# A nanobody against a Bacteroidota Nudix hydrolase domain-containing protein

Target sequence: MPLFNIRVYGILLDSQQRLLVSDEFIRGAYITKLPGGGLEFGEGTRDCLKREFKEETGLDVTIGEHFYTTDFFQISAFNQKDQIISIYYRVHAEEPIPLETKTKAFDLSPEQTSNPNGESEVFRWVHWNELNADAVTLPIDKVVIELLKKR

Starting nanobody, numbered sequentially: QVQLQESGGGLVQAGGSLRLSCAASGRTLSLYSMGWFRQAPGKEREFVAAIQLGPPITKYVDSVKGRFTISRDNSKNTVYLEMNSLKPEDTAVYYCGAGQNIFMDYSNPEDYDYWGQGTQVTVSS

Predicted complex (target, then binder):
Amino acid sequence: MPLFNIRVYGILLDSQQRLLVSDEFIRGAYITKLPGGGLEFGEGTRDCLKREFKEETGLDVTIGEHFYTTDFFQISAFNQKDQIISIYYRVHAEEPIPLETKTKAFDLSPEQTSNPNGESEVFRWVHWNELNADAVTLPIDKVVIELLKKR
Amino acid sequence: QVQLQESGGGLVQAGGSLRLSCAASGRTLSLYSMGWFRQAPGKEREFVAAIQLGPPITKYVDSVKGRFTISRDNSKNTVYLEMNSLKPEDTAVYYCGAGQNIFMDYSNPEDYDYWGQGTQVTVSS
């Protein structure tokens, strides 16, 4: 039975104009996304994003202004059944940001990619001058990056 | 709807090299995982190589590992298959395919949504 699935993601730009991205291994595929995740019943979207950032990065972040909510039909890339609504907020973290990051894309260990049914992630900064739609994997994130670069 | 056109096939002696190209039009290749398949007369299409949507993660059939290299150039909207150390067994029509599902089985031709017309590769002994 297809369901609606609300996803909430964060645009974290630091003082050096670097965008935080997540390089993920998900069920055999390699995907670069913005940090975030699924809305759970009983929480607001801003609280969801705070929770996801804490869980994924360990950071206590401040959720800023709303940036974008998808207004077109989107099927989940992960289950091919659910309809997705994706919500993007600007996010702020106190610097220096105490998050371990990698310098090359998909710098995952053999252990992180050994289970084809597993999920793992590492984080990376993308400098503004190098940022374009190819920096992210999924079509909706590409739209968001293009919008971000226009503003 | 993406349209795919292979080129670069031909006749080559064993031990030689060829580079196949698959040029796309209508849509950007960055939206698709891409694969090369080959088909000899009377046989099913056989998986050769694939490259994932987005990052250039590659997969190969064992018989071509170390000899063939798949790559993608998004600026030219083209995927390539560099074939070295060619053998008579590599003789086939080579097809490129494009698939939209990032979790697809890259070795299964039924998971590809769009196909080119094919280019003949003939390797003489």

All structures and outcomes here are computed; none comes from a binding measurement.

## CDR3 and its neighbouring loops

The first candidate is P55D/I102W. The nanobody's Pro55 rests against target Tyr30 and Phe106, and its Ile102 against target Ala29 and Ile31. The modelled interface deteriorates sharply, leaving no reliable pose. A charge beside aromatic rings or the bulk of tryptophan could be responsible.

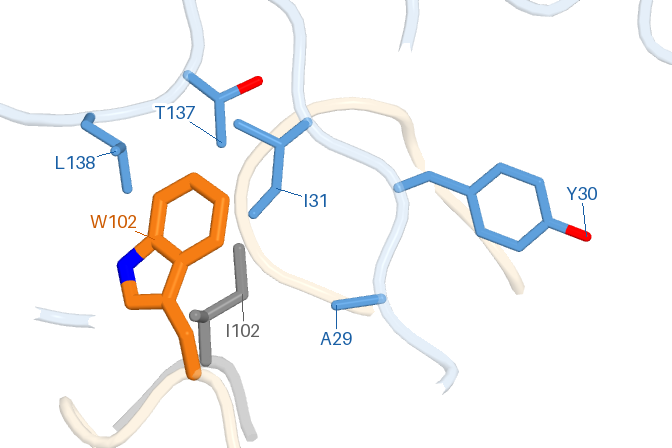
I102W overlaid on the earlier pose near target Ala29 and Ile31, with the old side chain gray, the new orange and target residues blue. In every panel, a dashed line is a polar contact in that particular model; a bond that most other predictions lack is treated as absent in the text.

In S30T/N101T/F103L, Ser30 has no stable contact, Asn101 grazes target Ala77 and Gln80, and Phe103 lies among target Ile26, Arg27, Ala29, Ala77 and Phe78. Computed binding goes down, and the pose is uncertain. Leucine may fill this largely hydrophobic patch less well than a ring.

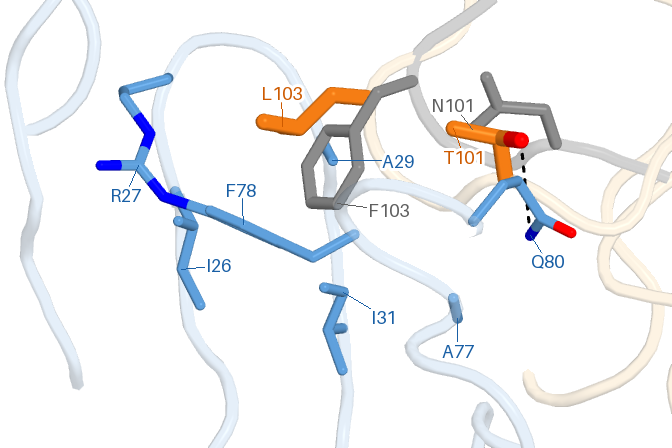
F103L and N101T near target Ile26, Phe78 and Gln80.

S30N/I102P replaces the same idle serine and the isoleucine beside target Ala29 and Ile31. Predicted affinity is much higher, making this the running best. The pose shifts: Asn30 brushes target Pro139, Pro102 meets target Ala77, and binder Tyr32 hydrogen-bonds to the backbone of target Tyr30. Proline may stiffen CDR3 usefully, though neither change is tested alone.

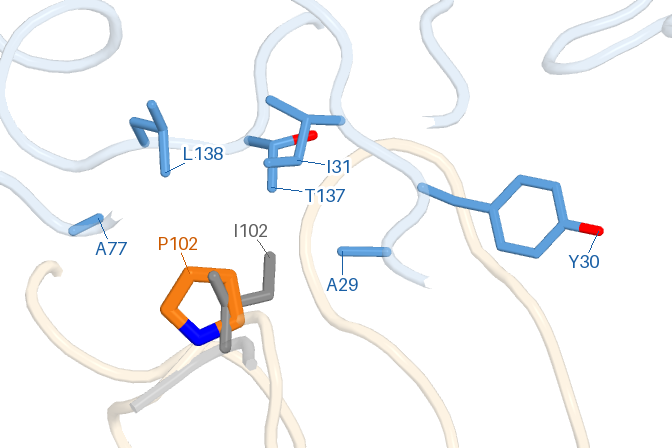
I102P near target Ala29, Ile31 and Ala77.

## CDR2 and the surface around target Phe106

Q52F/P55G/I57L alters Gln52, hydrogen-bonded to the backbone of target Tyr30; Pro55, now against target Thr32, Phe106, Ala135 and Val136; and Ile57, against target Tyr30 and Phe106. The predicted effect is strongly negative, with no dependable pose. Phenylalanine cannot make glutamine's side-chain hydrogen bond, and glycine probably loosens the loop.

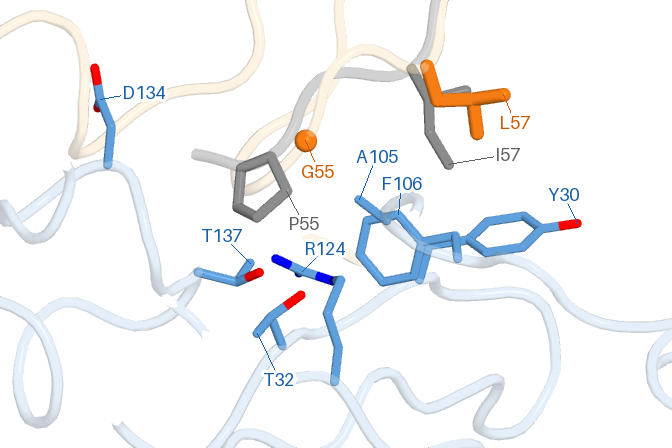
P55G and I57L overlaid on the earlier pose near target Tyr30 and Phe106.

Y32R/P55K/P102A removes Tyr32, which touches target Tyr30 and Thr137, and the prolines facing target Phe106 and Ala77. Computed binding falls steeply, and the model cannot settle on a placement. Added positive charge and lost rigidity are both plausible causes.

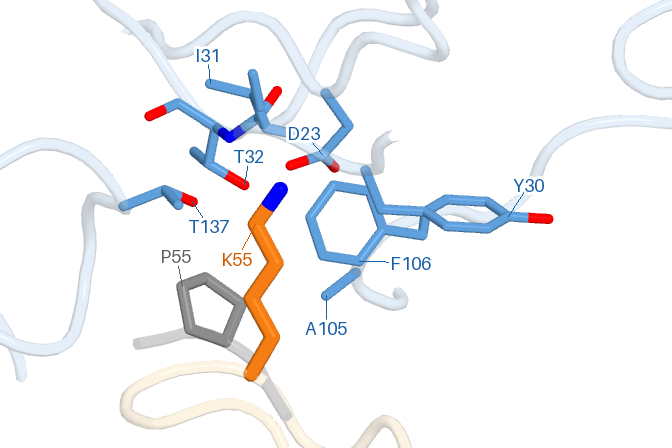
P55K overlaid on the earlier pose near target Thr32 and Phe106.

P55Q changes only the proline beside target Thr32, Phe106, Ala135 and Val136. It is predicted to be very harmful, and no trustworthy pose emerges. A flexible polar side chain apparently cannot replace the compact ring.

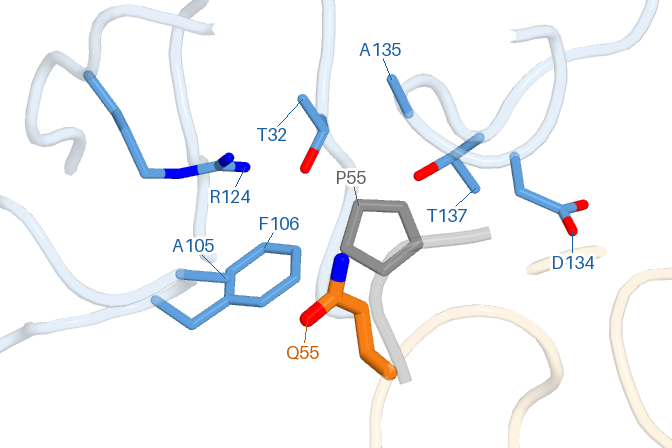
P55Q near target Thr32, Phe106 and Ala135.

G54Y/P55V changes that proline along with Gly54, which skims target Asp134, Val136 and Lys142. Predicted affinity is lower. Tyr54 touches target Thr137 and hydrogen-bonds to target Lys142, while Val55 meets target Tyr30 and Phe106. These contacts may not repay the loss of Gln52's hydrogen bond and of a salt bridge from binder Arg72 to target Asp134.

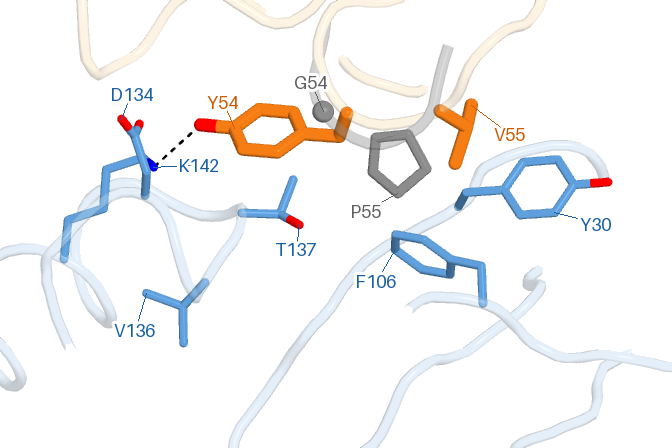
P55V and G54Y near target Tyr30, Phe106 and Lys142, with the old binder overlaid on the new pose.

## The hydrophobic contacts of CDR2 and CDR3

G54S/I57V/F103M replaces the same glycine, the isoleucine on target Tyr30 and Phe106, and the phenylalanine against target Ile26, Arg27, Ala29 and Phe78. The modelled interface deteriorates greatly, with no convincing pose. Shortening one hydrophobic side chain and removing another's ring may cost too much packing.

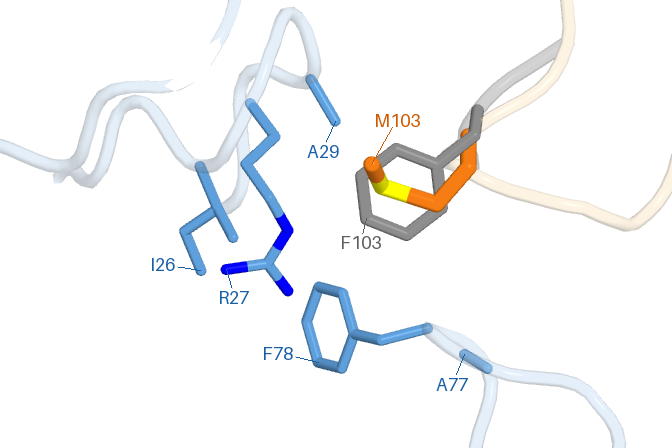
F103M near target Ile26, Ala29 and Phe78.

P55Q/I57V/F103Y changes the two residues on target Phe106 and the ring beside target Phe78. Computed binding drops heavily. In a shifted pose, Tyr103 sits against target Ile26, Ala29, Ile31, Ala77 and Phe78, but Gln55 keeps only target Phe106 and Val57 just reaches target Tyr30. P55Q, already costly alone, could explain the decline.

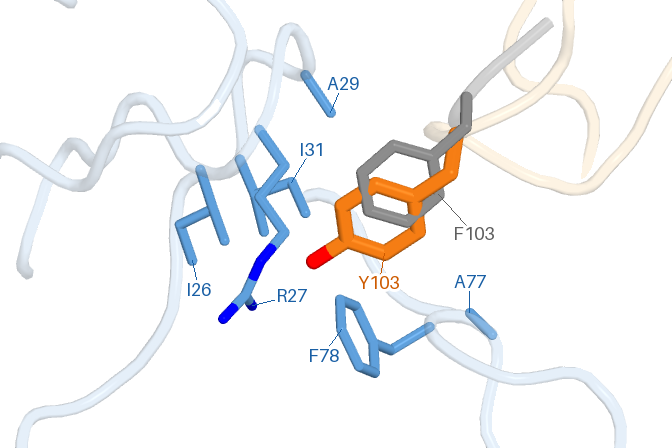
F103Y near target Ile26, Ile31 and Phe78.

P102R alone replaces the proline touching target Ala77. The predicted effect is severely negative, and the pose is unreliable. A long, charged side chain probably suits these nonpolar surroundings poorly, and proline's backbone restraint is gone.

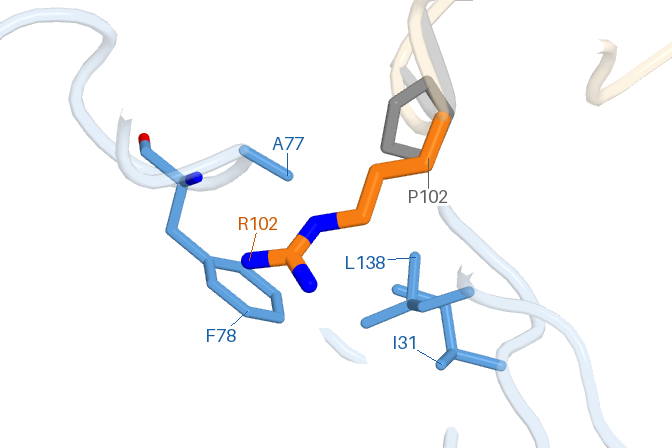
P102R overlaid on the earlier pose near target Ile31, Ala77 and Leu138.

With P55I, the proline against target Thr32, Phe106, Ala135 and Val136 gives way to another hydrophobic residue. Predicted affinity is far lower, without a credible pose. Hydrophobicity alone seems insufficient; proline's shape or its hold on the backbone probably matters.

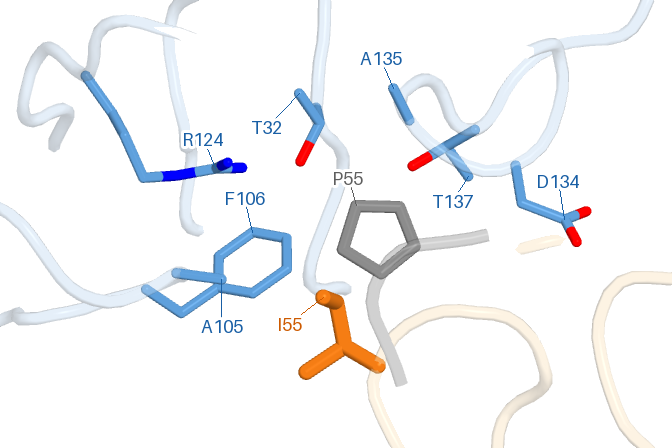
P55I near target Thr32, Phe106 and Ala135.

## The loops around target Lys142 and Ala77

L29N/N101A changes Leu29, which leans on target Lys142, and Asn101, which grazes target Gln80. The pair is predicted to be harmless but brings no gain, so the running best stays. Asn29 lightly touches target Pro139 and Lys142, and Ala101 has no lasting contact. Both positions seem peripheral in this pose.

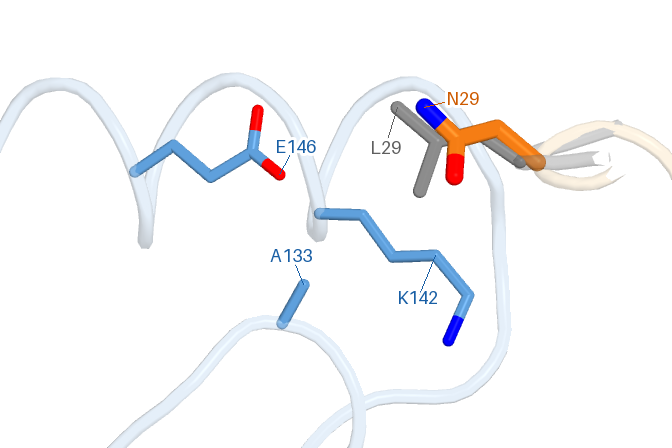
L29N near target Ala133, Lys142 and Glu146.

G54A/P102W/F103L replaces the glycine near target Val136, the proline on target Ala77 and the ring beside target Ile26 and Phe78. Computed binding goes down markedly, and the placement is doubtful. Tryptophan may crowd its site while leucine underfills the next, though the effects cannot be separated.

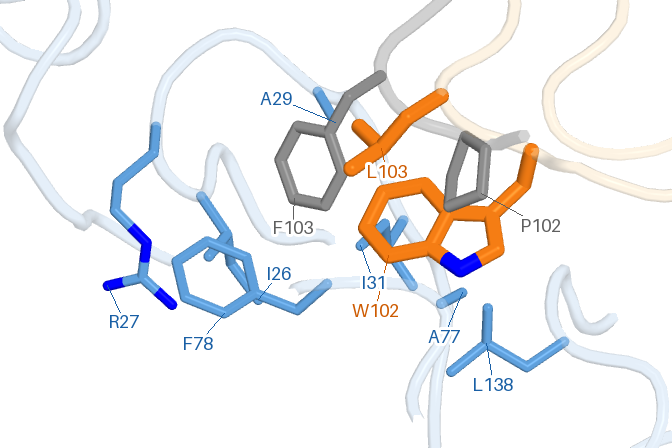
P102W and F103L near target Ile26, Ala77 and Phe78.

G54N/P55L/I57V changes that glycine and both residues contacting target Phe106. The combination is predicted to be highly harmful. The pose moves: Asn54 hydrogen-bonds to target Thr137, Leu55 meets target Tyr30 and Phe106, and Val57 retains only target Tyr30. Losing proline's fit against target Thr32, Ala135 and Val136 may outweigh the new bond.

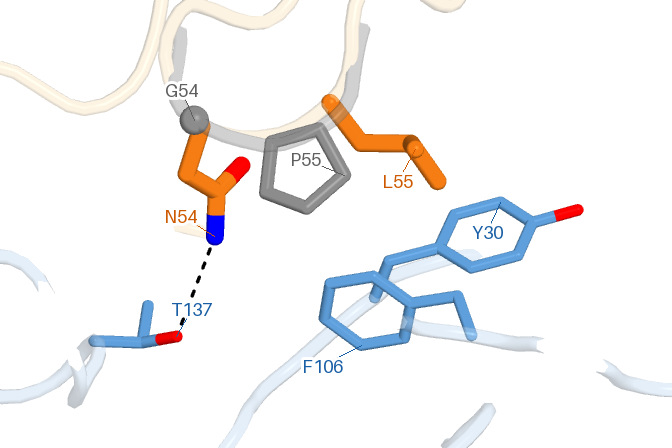
P55L and G54N near target Tyr30, Phe106 and Thr137, with the old binder overlaid on the new pose.

L53S replaces a leucine with no consistent target contact. The modelled interface improves, and this becomes the running best. Ser53 brushes target Thr137 and Lys142, binder Leu31 gains target Pro139, and Pro102 gains target Leu138. Tyr32's contacts and Arg72's salt bridge disappear, so neither looks essential. A small polar residue may let the loop settle better here.

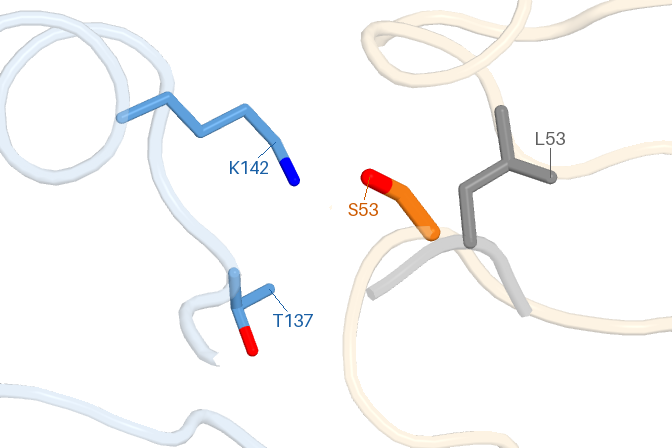
L53S near target Thr137 and Lys142.

F103Y/Y106Q/D111N changes Phe103, now against target Ile26, Ala29, Ile31, Ala77 and Phe78, and two CDR3 residues without stable contacts. The predicted effect is positive, and all three are kept. Tyr103 retains those partners except Ala29, while Gln106 and Asn111 stay off the target. Ser53 and Asn101 gain hydrogen bonds to the backbones of target Thr137 and Ala77, respectively. Tyrosine preserves aromatic packing, but no single change can be credited.

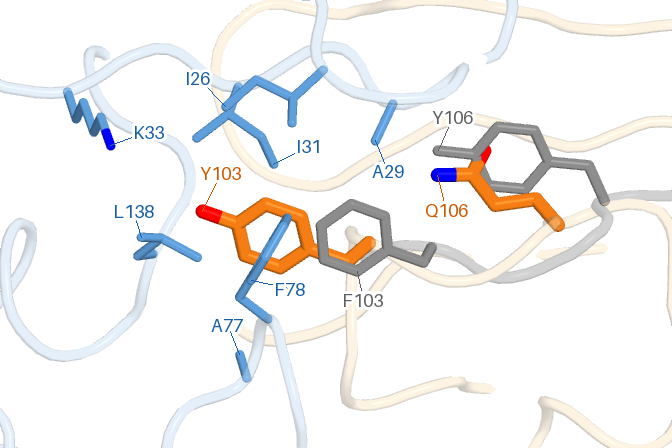
F103Y and Y106Q, with target Ile26, Ile31 and Phe78.

## The whole interface

The best design carries S30N/L53S/I102P/F103Y/Y106Q/D111N. Its predicted affinity is much higher than the starting nanobody's, and its interface is modelled with confidence.

Final sequence: QVQLQESGGGLVQAGGSLRLSCAASGRTLNLYSMGWFRQAPGKEREFVAAIQSGPPITKYVDSVKGRFTISRDNSKNTVYLEMNSLKPEDTAVYYCGAGQNPYMDQSNPENYDYWGQGTQVTVSS

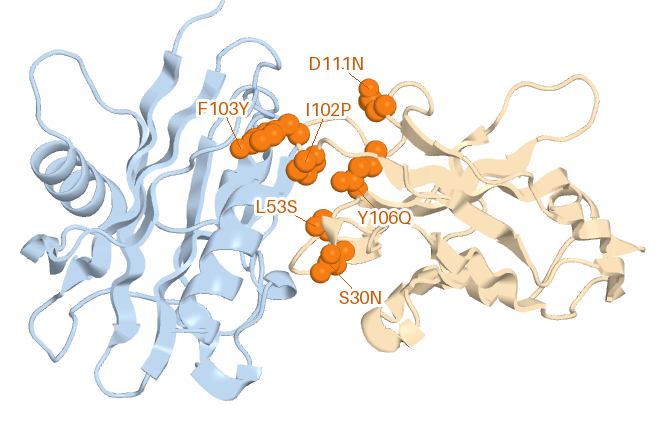
The final complex, with the target pale blue, the binder pale orange and the changed side chains as orange spheres.

The predictions favor proline at binder position 55, against target Thr32, Phe106, Ala135 and Val136, with Ile57 on target Tyr30 and Phe106. In CDR3 they favor proline at 102, against target Ile31, Thr137 and Leu138, and an aromatic ring at 103, among target Ile26, Ile31, Ala77 and Phe78.

Around this core, the favored design uses neutral polar residues. Gln52, Ser53 and Asn101 hydrogen-bond to the target backbone at Tyr30, Thr137 and Ala77, respectively. Ser53 and the backbone of Asn30 also engage target Lys142, while Asn30 and framework Asn74 bond to target Asp134.

The predictions argue most clearly against replacing Pro55, even with a hydrophobic residue, or putting arginine at 102. Replacing Gly54 or Ile57, placing tryptophan at 102 and losing the ring at 103 also look unfavorable, although that evidence comes only from combined changes.